Q: The target is the transcriptional regulator MraZ from Leuconostoc citreum: MFMGEYSHTLDVKGRLIIPAKFRNQLGEKFIVTRWMEHALRAMPMPVWEKLEQQLNQLPLGKKEARQFKRFVMAGAMEAEIDKQGRIIIPSNLKTYAGLAKNVIVTGSGDSFEIWSDENWQSYTAETAENFDDIAEGLVDFDF

The starting design is a 75-residue minibinder: SMLEMLQAALDPDDPRVRRFRELMDLIEKVPPGIAKKQFRQGLADFMMEYVAGEYENLEERIQRLRRAVERRLAQ

The predicted pose of the binder on its target:
Amino acid sequence: MFMGEYSHTLDVKGRLIIPAKFRNQLGEKFIVTRWMEHALRAMPMPVWEKLEQQLNQLPLGKKEARQFKRFVMAGAMEAEIDKQGRIIIPSNLKTYAGLAKNVIVTGSGDSFEIWSDENWQSYTAETAENFDDIAEGLVDFDF
Amino acid sequence: SMLEMLQAALDPDDPRVRRFRELMDLIEKVPPGIAKKQFRQGLADFMMEYVAGEYENLEERIQRLRRAVERRLAQ
């Protein structure tokens, strides 16, 4: 279970610290790919394998289904955490998510997300104004 | 967007897919922000579950999302 918000920096080689609390849950290898709202999603292998299975069940005779699967699959990278607790984020993923020096890592239940600080600050500014409505929507949503 | 790409991949003549389109159109009326993001993620999850045949209580869960969206729009 990935929970919490962490502020980290991306170094000049594209390395990003993974929160210590998340490292134990990732296993030896995990997958990072493009995700909604110009964020990246990092998934333990079991979570990725389920998503991959779902992508394979799209009606691949349709070009739109192939385009969606390609969008997710082509962005996917296998990651390993180094001895300093870091991963390397390749340039195509940095560009997609608009990652600069300041990065937010946030838990999302079975996975976690990687955001540019700019995009995350825009997101949380609205949260501060609409917290009660968002919390109520989440309860209805999760059921 | 990923949501539009996923919607375009589905059969437009399926009544369940038409309900996804209707809900997407409602969600697009929500102002930008965290609520809209979460509504869009939830709809994408429903579409993926529908495709995978892993759907239980889909109608009830769609109606819950719809009510949440409508509540947000009433503000």

Where do they meet?

A: Binder helix 1 lays M2, M5 and L6 against a hydrophobic patch formed by target W35, M36, F68 and F71. Helix 3 runs from target Y123 past W35 to Q54 and L58, and helix 4 meets the target's C-terminal tail. Every structure and outcome here is computed, so the verdicts reflect predictions rather than measured affinities. Each candidate is built from and compared with the reference, the best design so far, initially the starting one.

Q: Is L6→V with F39→V bad news for binding?

A: Yes, predicted binding suffers badly. In the reference, binder L6 rests on target F68, and binder F39 on target F141. Valine shortens both side chains and is less suited to a helix. The candidate cannot be placed reliably on the target, so neither edit can be singled out, and both are dropped.

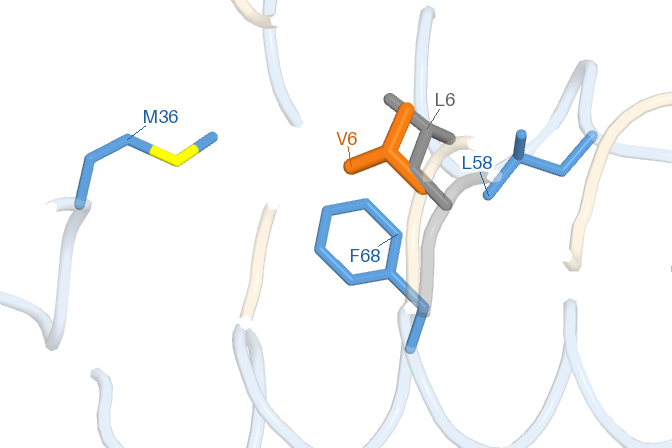
L6→V near target M36, L58 and F68, with the old side chain gray, the new one orange and target residues blue. Dashes in these pictures mark polar contacts in a single prediction; the discussion ignores those that don't recur across predictions.

Q: So if I introduce G33→L and R61→F, does binding go down?

A: Yes, it drops sharply in the prediction, and the reference stands. Binder G33 is a loop residue grazing target E126, while binder R61 lies against target F143. Leucine may restrict a turn that glycine allows, and phenylalanine removes a positive charge near the acidic tail, but there is no dependable structure to confirm either idea.

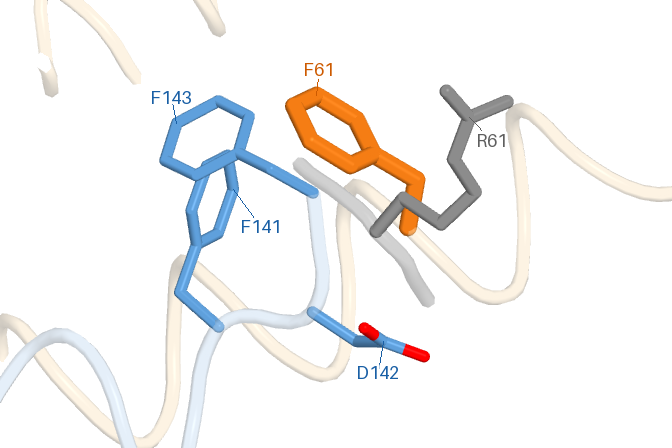
R61→F beside target F141, D142 and F143.

Q: Do P32→Y and F39→L make a better or a worse binder?

A: Neither; it is predicted to stay comparable. Binder Y32 leans on target E126, which proline only brushes, while L39 loses phenylalanine's hold on target F141. Packing also lapses between binder A9 and target E64, and between binder Q41 and target W35. The gain may offset the losses, and neither edit is kept.

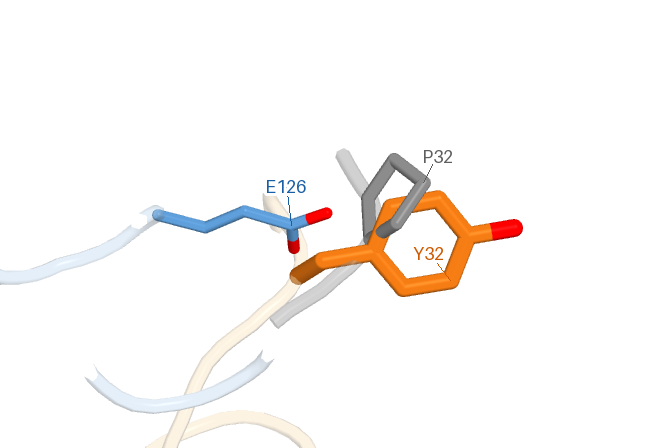
P32→Y beside target E126.

Q: Can you tell me whether K37→L improves or worsens binding?

A: Neither; the prediction looks neutral, so lysine stays. Binder K37 forms a salt bridge with target E113 and lies against target E37, W115 and Y123. Leucine gives up the acidic partners, keeps the aromatic ones and adds target W120. Hydrophobic packing seems able to stand in for the charge pair.

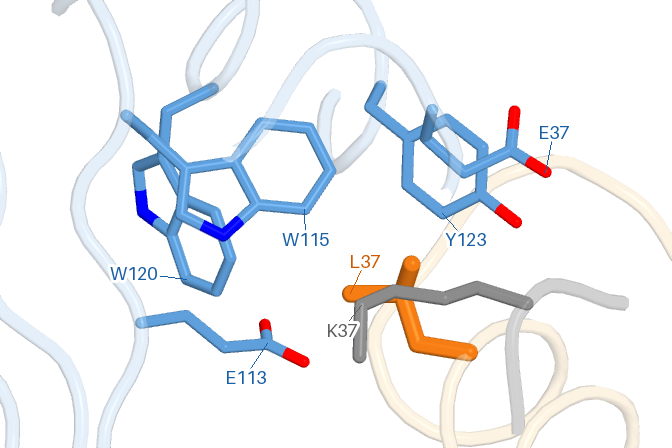
K37→L among target E37, E113, W115, W120 and Y123.

Q: Is R40→S bad news for binding?

A: Yes, modelled binding suffers, and the reference keeps arginine. Binder R40 makes a salt bridge with target E37, which the short, neutral serine hardly reaches. Binder I34 gains a backbone hydrogen bond with target Y123 but leaves target I134, and binder Q41 stops packing against target W35. In this setting, the losses appear to outweigh the gain.

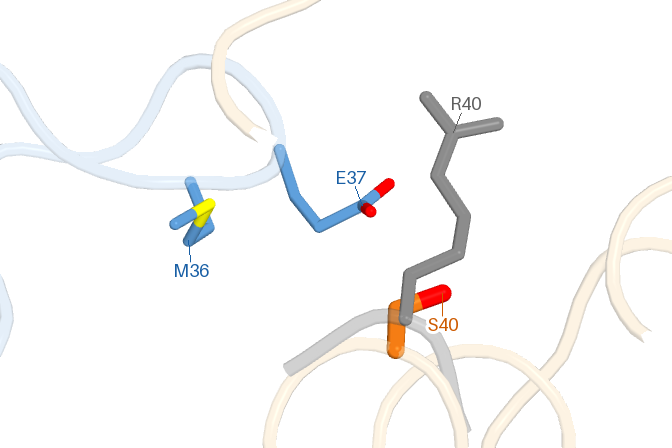
R40→S near target M36 and E37.

Q: If I introduce L6→V with E54→D, does binding go down?

A: Yes, it is predicted to drop steeply, and neither edit is kept. Shortening these side chains could pull binder residue 6 away from target F68 and strain the salt bridge from binder E54 to target K50, though no trustworthy complex emerges to show it. L6→V now features in two poor candidates, which is suggestive, but each contains another edit.

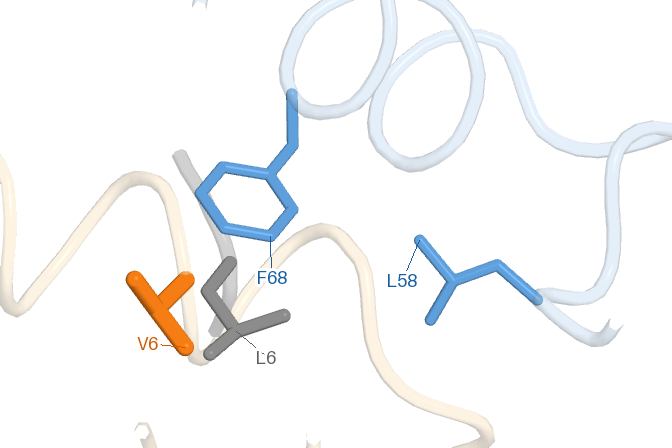
L6→V near target L58 and F68.

Q: Would G33→Y with Q38→Y give a better or a worse binder?

A: A far worse one, by prediction, so it is set aside. Binder G33 sits close to target E126, and binder Q38 rests on target L138. Two bulky rings may crowd this region, or the loop may need glycine's flexibility. The candidate's placement is too uncertain to tell.

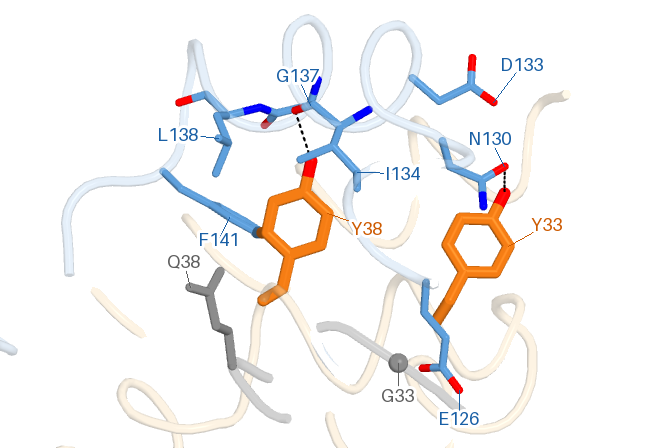
G33→Y and Q38→Y near target E126, I134, L138 and F141.

Q: Does K37→L together with R72→V improve or worsen binding?

A: Neither; computed binding looks unchanged, and the reference stays. Binder L37 again loses the salt bridge to target E113 while holding target W115 and Y123, this time with a backbone hydrogen bond to Y123. Binder V72 settles against target G137, whereas arginine only skims the target. These exchanges bring no evident advantage.

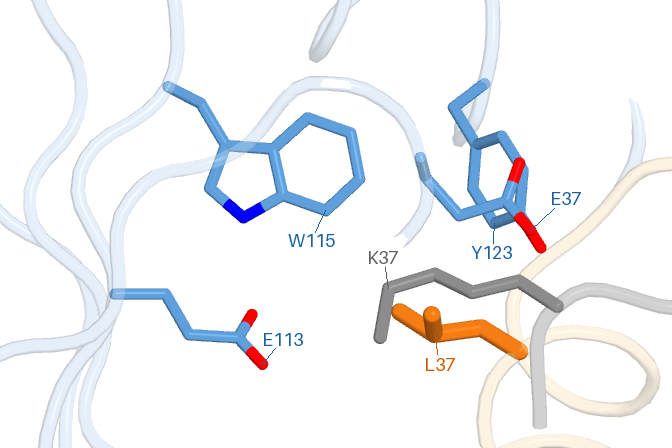
K37→L beside target E37, E113, W115 and Y123.

Q: Are L3→W and A52→N bad news for binding?

A: Yes, expected binding suffers greatly, and both are discarded. Binder L3 only brushes target M36, and binder A52 target Q54 and Q57, so the old contacts explain little, and the new ones cannot be trusted. Tryptophan's bulk or asparagine's low helix preference could be responsible.

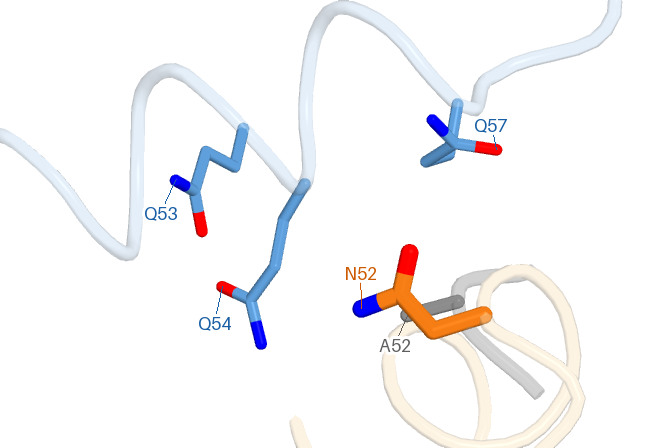
A52→N near target Q53, Q54 and Q57.

Q: So if I introduce L6→Y alone, does binding go down?

A: Yes, predicted binding falls a long way, so L6 stays. Leucine fits against target F68, whereas the tyrosine candidate finds no convincing bound arrangement. Its larger, rigid ring and polar hydroxyl probably suit this hydrophobic spot poorly. Together with the valine candidates, that suggests a need for leucine's particular size and shape.

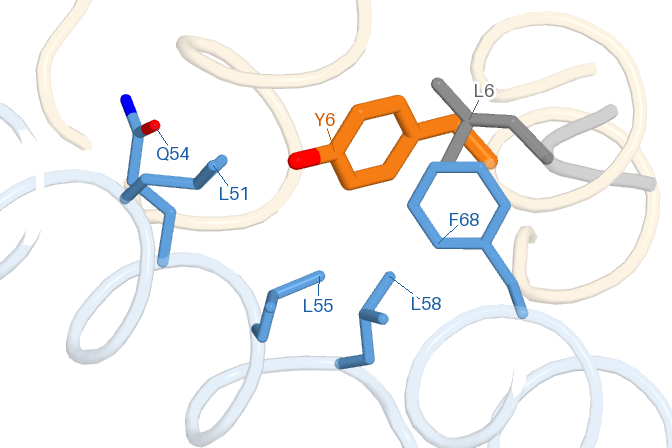
L6→Y, laid onto the reference pose, near target L51, Q54, L55, L58 and F68.

Q: Do M2→F and I34→R turn this into a better or a worse binder?

A: A better binder, as modelled, and it becomes the reference. Binder F2 touches the same target residues as methionine, W35, M36, F68 and F71, and its ring may fill that aromatic patch more snugly. Binder R34 trades isoleucine's packing on target Y123, T127 and I134 for contact with T124 and backbone hydrogen bonds to Y123 and E126. Binder A9 and Q41 lose some packing. Either edit, or both, could supply the gain.

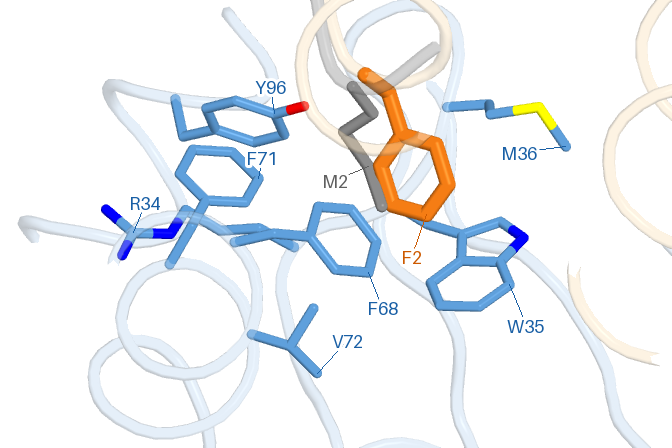
M2→F among target W35, M36, F68, F71 and V72.

Q: Can you tell me whether A9→I with Q38→R improves or worsens binding?

A: It worsens predicted binding, so neither is kept. Binder I9 extends beyond target A65 to P59, E64 and F68, with a backbone hydrogen bond to K62, and binder residue 38 shifts from target L138 to D140 and F141. However, binder A8 and L10 lose their backbone hydrogen bonds to target K62. The extra bulk may unsettle the end of helix 1, costing more than the new contacts return.

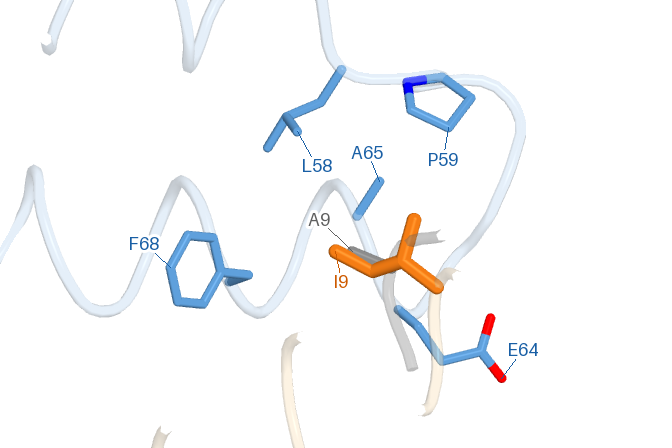
A9→I near target L58, P59, E64, A65 and F68.

Q: Is M5→V with F46→I bad news for binding?

A: Yes, computed binding suffers severely, and the reference holds. Binder M5 lies across target F68 and F71, and binder F46 against target F143. Both replacements are smaller and branch near the backbone, which could cost reach and helix stability. Without a reliable complex, that remains an inference.

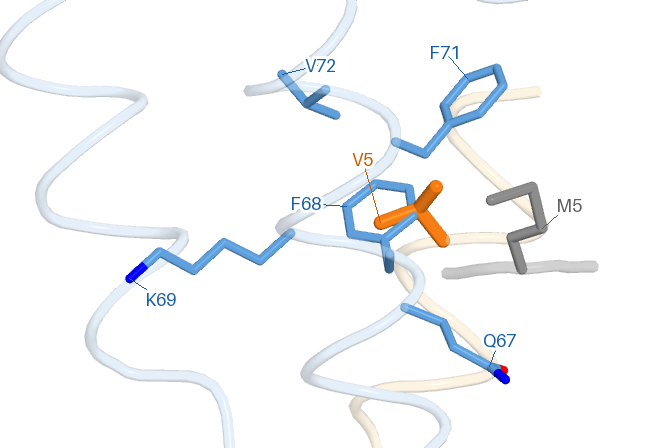
M5→V, laid onto the reference pose, near target F68, F71 and V72.

Q: If I introduce A35→I and V51→A, does binding go down?

A: No, it is predicted to go up, making this the new reference. The edited residues' own contacts hardly explain why: binder residue 35 goes from grazing target E126 to grazing D133, and A51 largely gives up valine's packing on target Q57 and L58. Elsewhere, binder Q38, M48 and A52 gain packing on target F141, L55 and Q54, respectively, so helix 3 may be seated better.

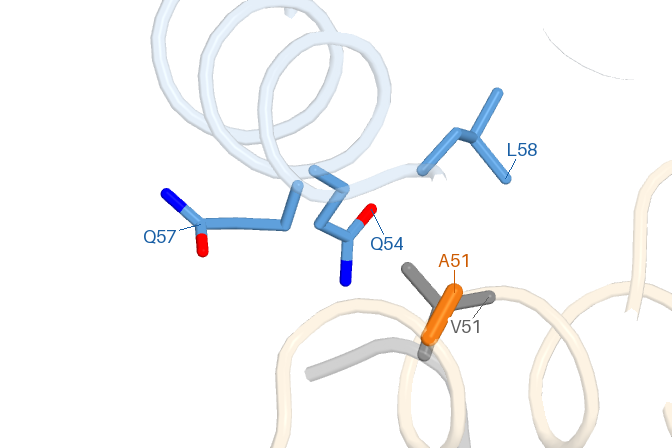
V51→A beside target Q54, Q57 and L58.

Q: On this reference, does R40→S make a better or a worse binder?

A: A better one, according to the prediction, and S40 joins the reference. Serine again forfeits the salt bridge to target E37, and only skims target M36. At the tail, binder R64 gains a hydrogen bond to the backbone of target D142, while binder R61 lets go of target F143. The same edit is unfavorable in the starting design, so its effect depends on the surrounding sequence. The contacts leave that reversal unexplained.

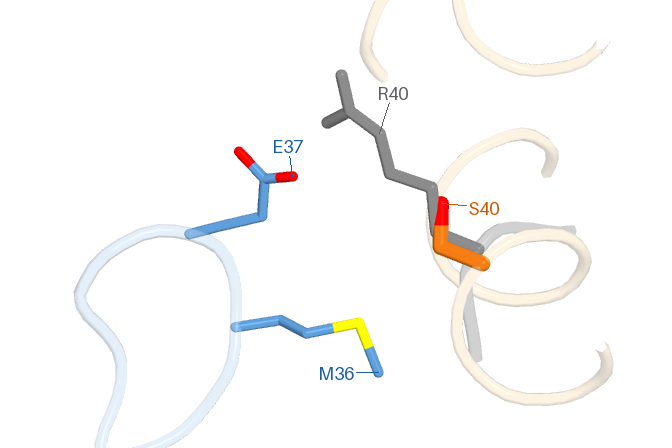
R40→S beside target M36 and E37.

Q: Does going back with I35→A improve or worsen binding?

A: It worsens modelled binding, so I35 stays. In the current reference, binder I35 nestles against target I134, which alanine scarcely reaches. Binder E54 also loses a hydrogen bond to target Q54. This single edit shows that isoleucine contributes in this background, probably through its hydrophobic reach.

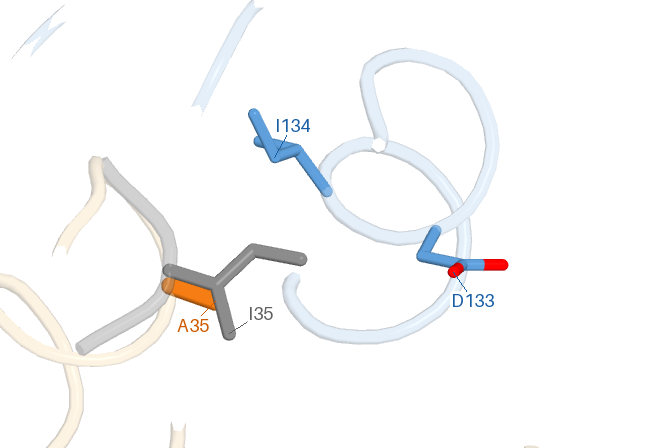
I35→A near target D133 and I134.

Q: Are Q7→A and A44→F bad news for binding?

A: No, good news: predicted binding rises, and both enter the reference. Binder A44 only grazes target M36, but phenylalanine reaches target W35, M36, L51 and F68, joining the hydrophobic cluster around binder F2. Binder residue 7 has no lasting target contact before or after. F44 is the likelier cause, although alanine could stabilize helix 1, and no candidate separates them.

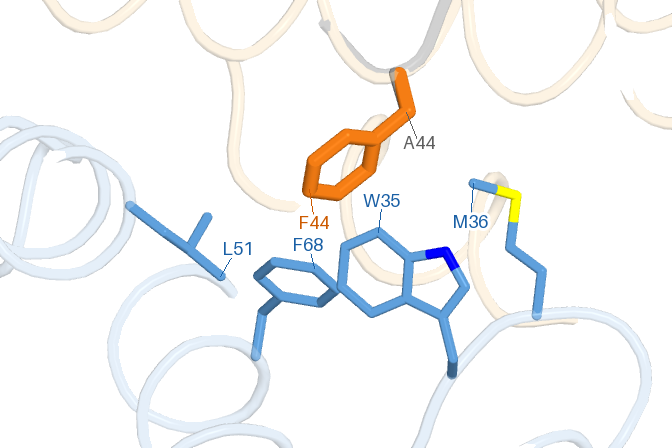
A44→F among target W35, M36, L51 and F68.

Q: Which design comes out best overall?

A: The one carrying M2→F, Q7→A, I34→R, A35→I, R40→S, A44→F and V51→A. It is predicted to bind far better than the start, and its interface is modelled with confidence.

Its sequence is: SFLEMLAAALDPDDPRVRRFRELMDLIEKVPPGRIKKQFSQGLFDFMMEYAAGEYENLEERIQRLRRAVERRLAQ

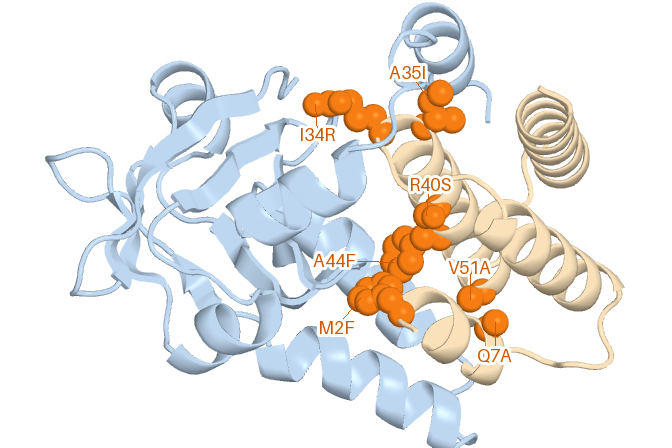
The final complex, with the target pale blue, the binder pale orange and side chains that differ from the start as orange spheres.

Q: What does this target want from a binder?

A: The predictions favor well-fitted hydrophobic side chains over target W35, M36, F68 and F71: aromatic rings at binder positions 2 and 44, with methionine at 5 and leucine at 6. They also favor isoleucine over alanine at 35. A small residue at 9 appears to let the neighboring backbone bond to target K62, while binder M48 covers target Q54 and L55, and binder F46 and R61 meet target F143.

Around that core, the favored design offers complementary polar groups. Binder R34 pairs with target E5 and E129, binder E54 with target K50, and binder Q41 with target W35. Binder K37 pairs with target E113, though leucine does comparably in the starting design. Position 40 depends on context, with serine favored only after other edits are in place.

The predictions argue against tyrosine at binder position 6. Less certainly, because those edits come in pairs, they discourage valine at 5 or 6, bulky replacements for G33, and added contacts that come at the cost of existing backbone hydrogen bonds to target K62.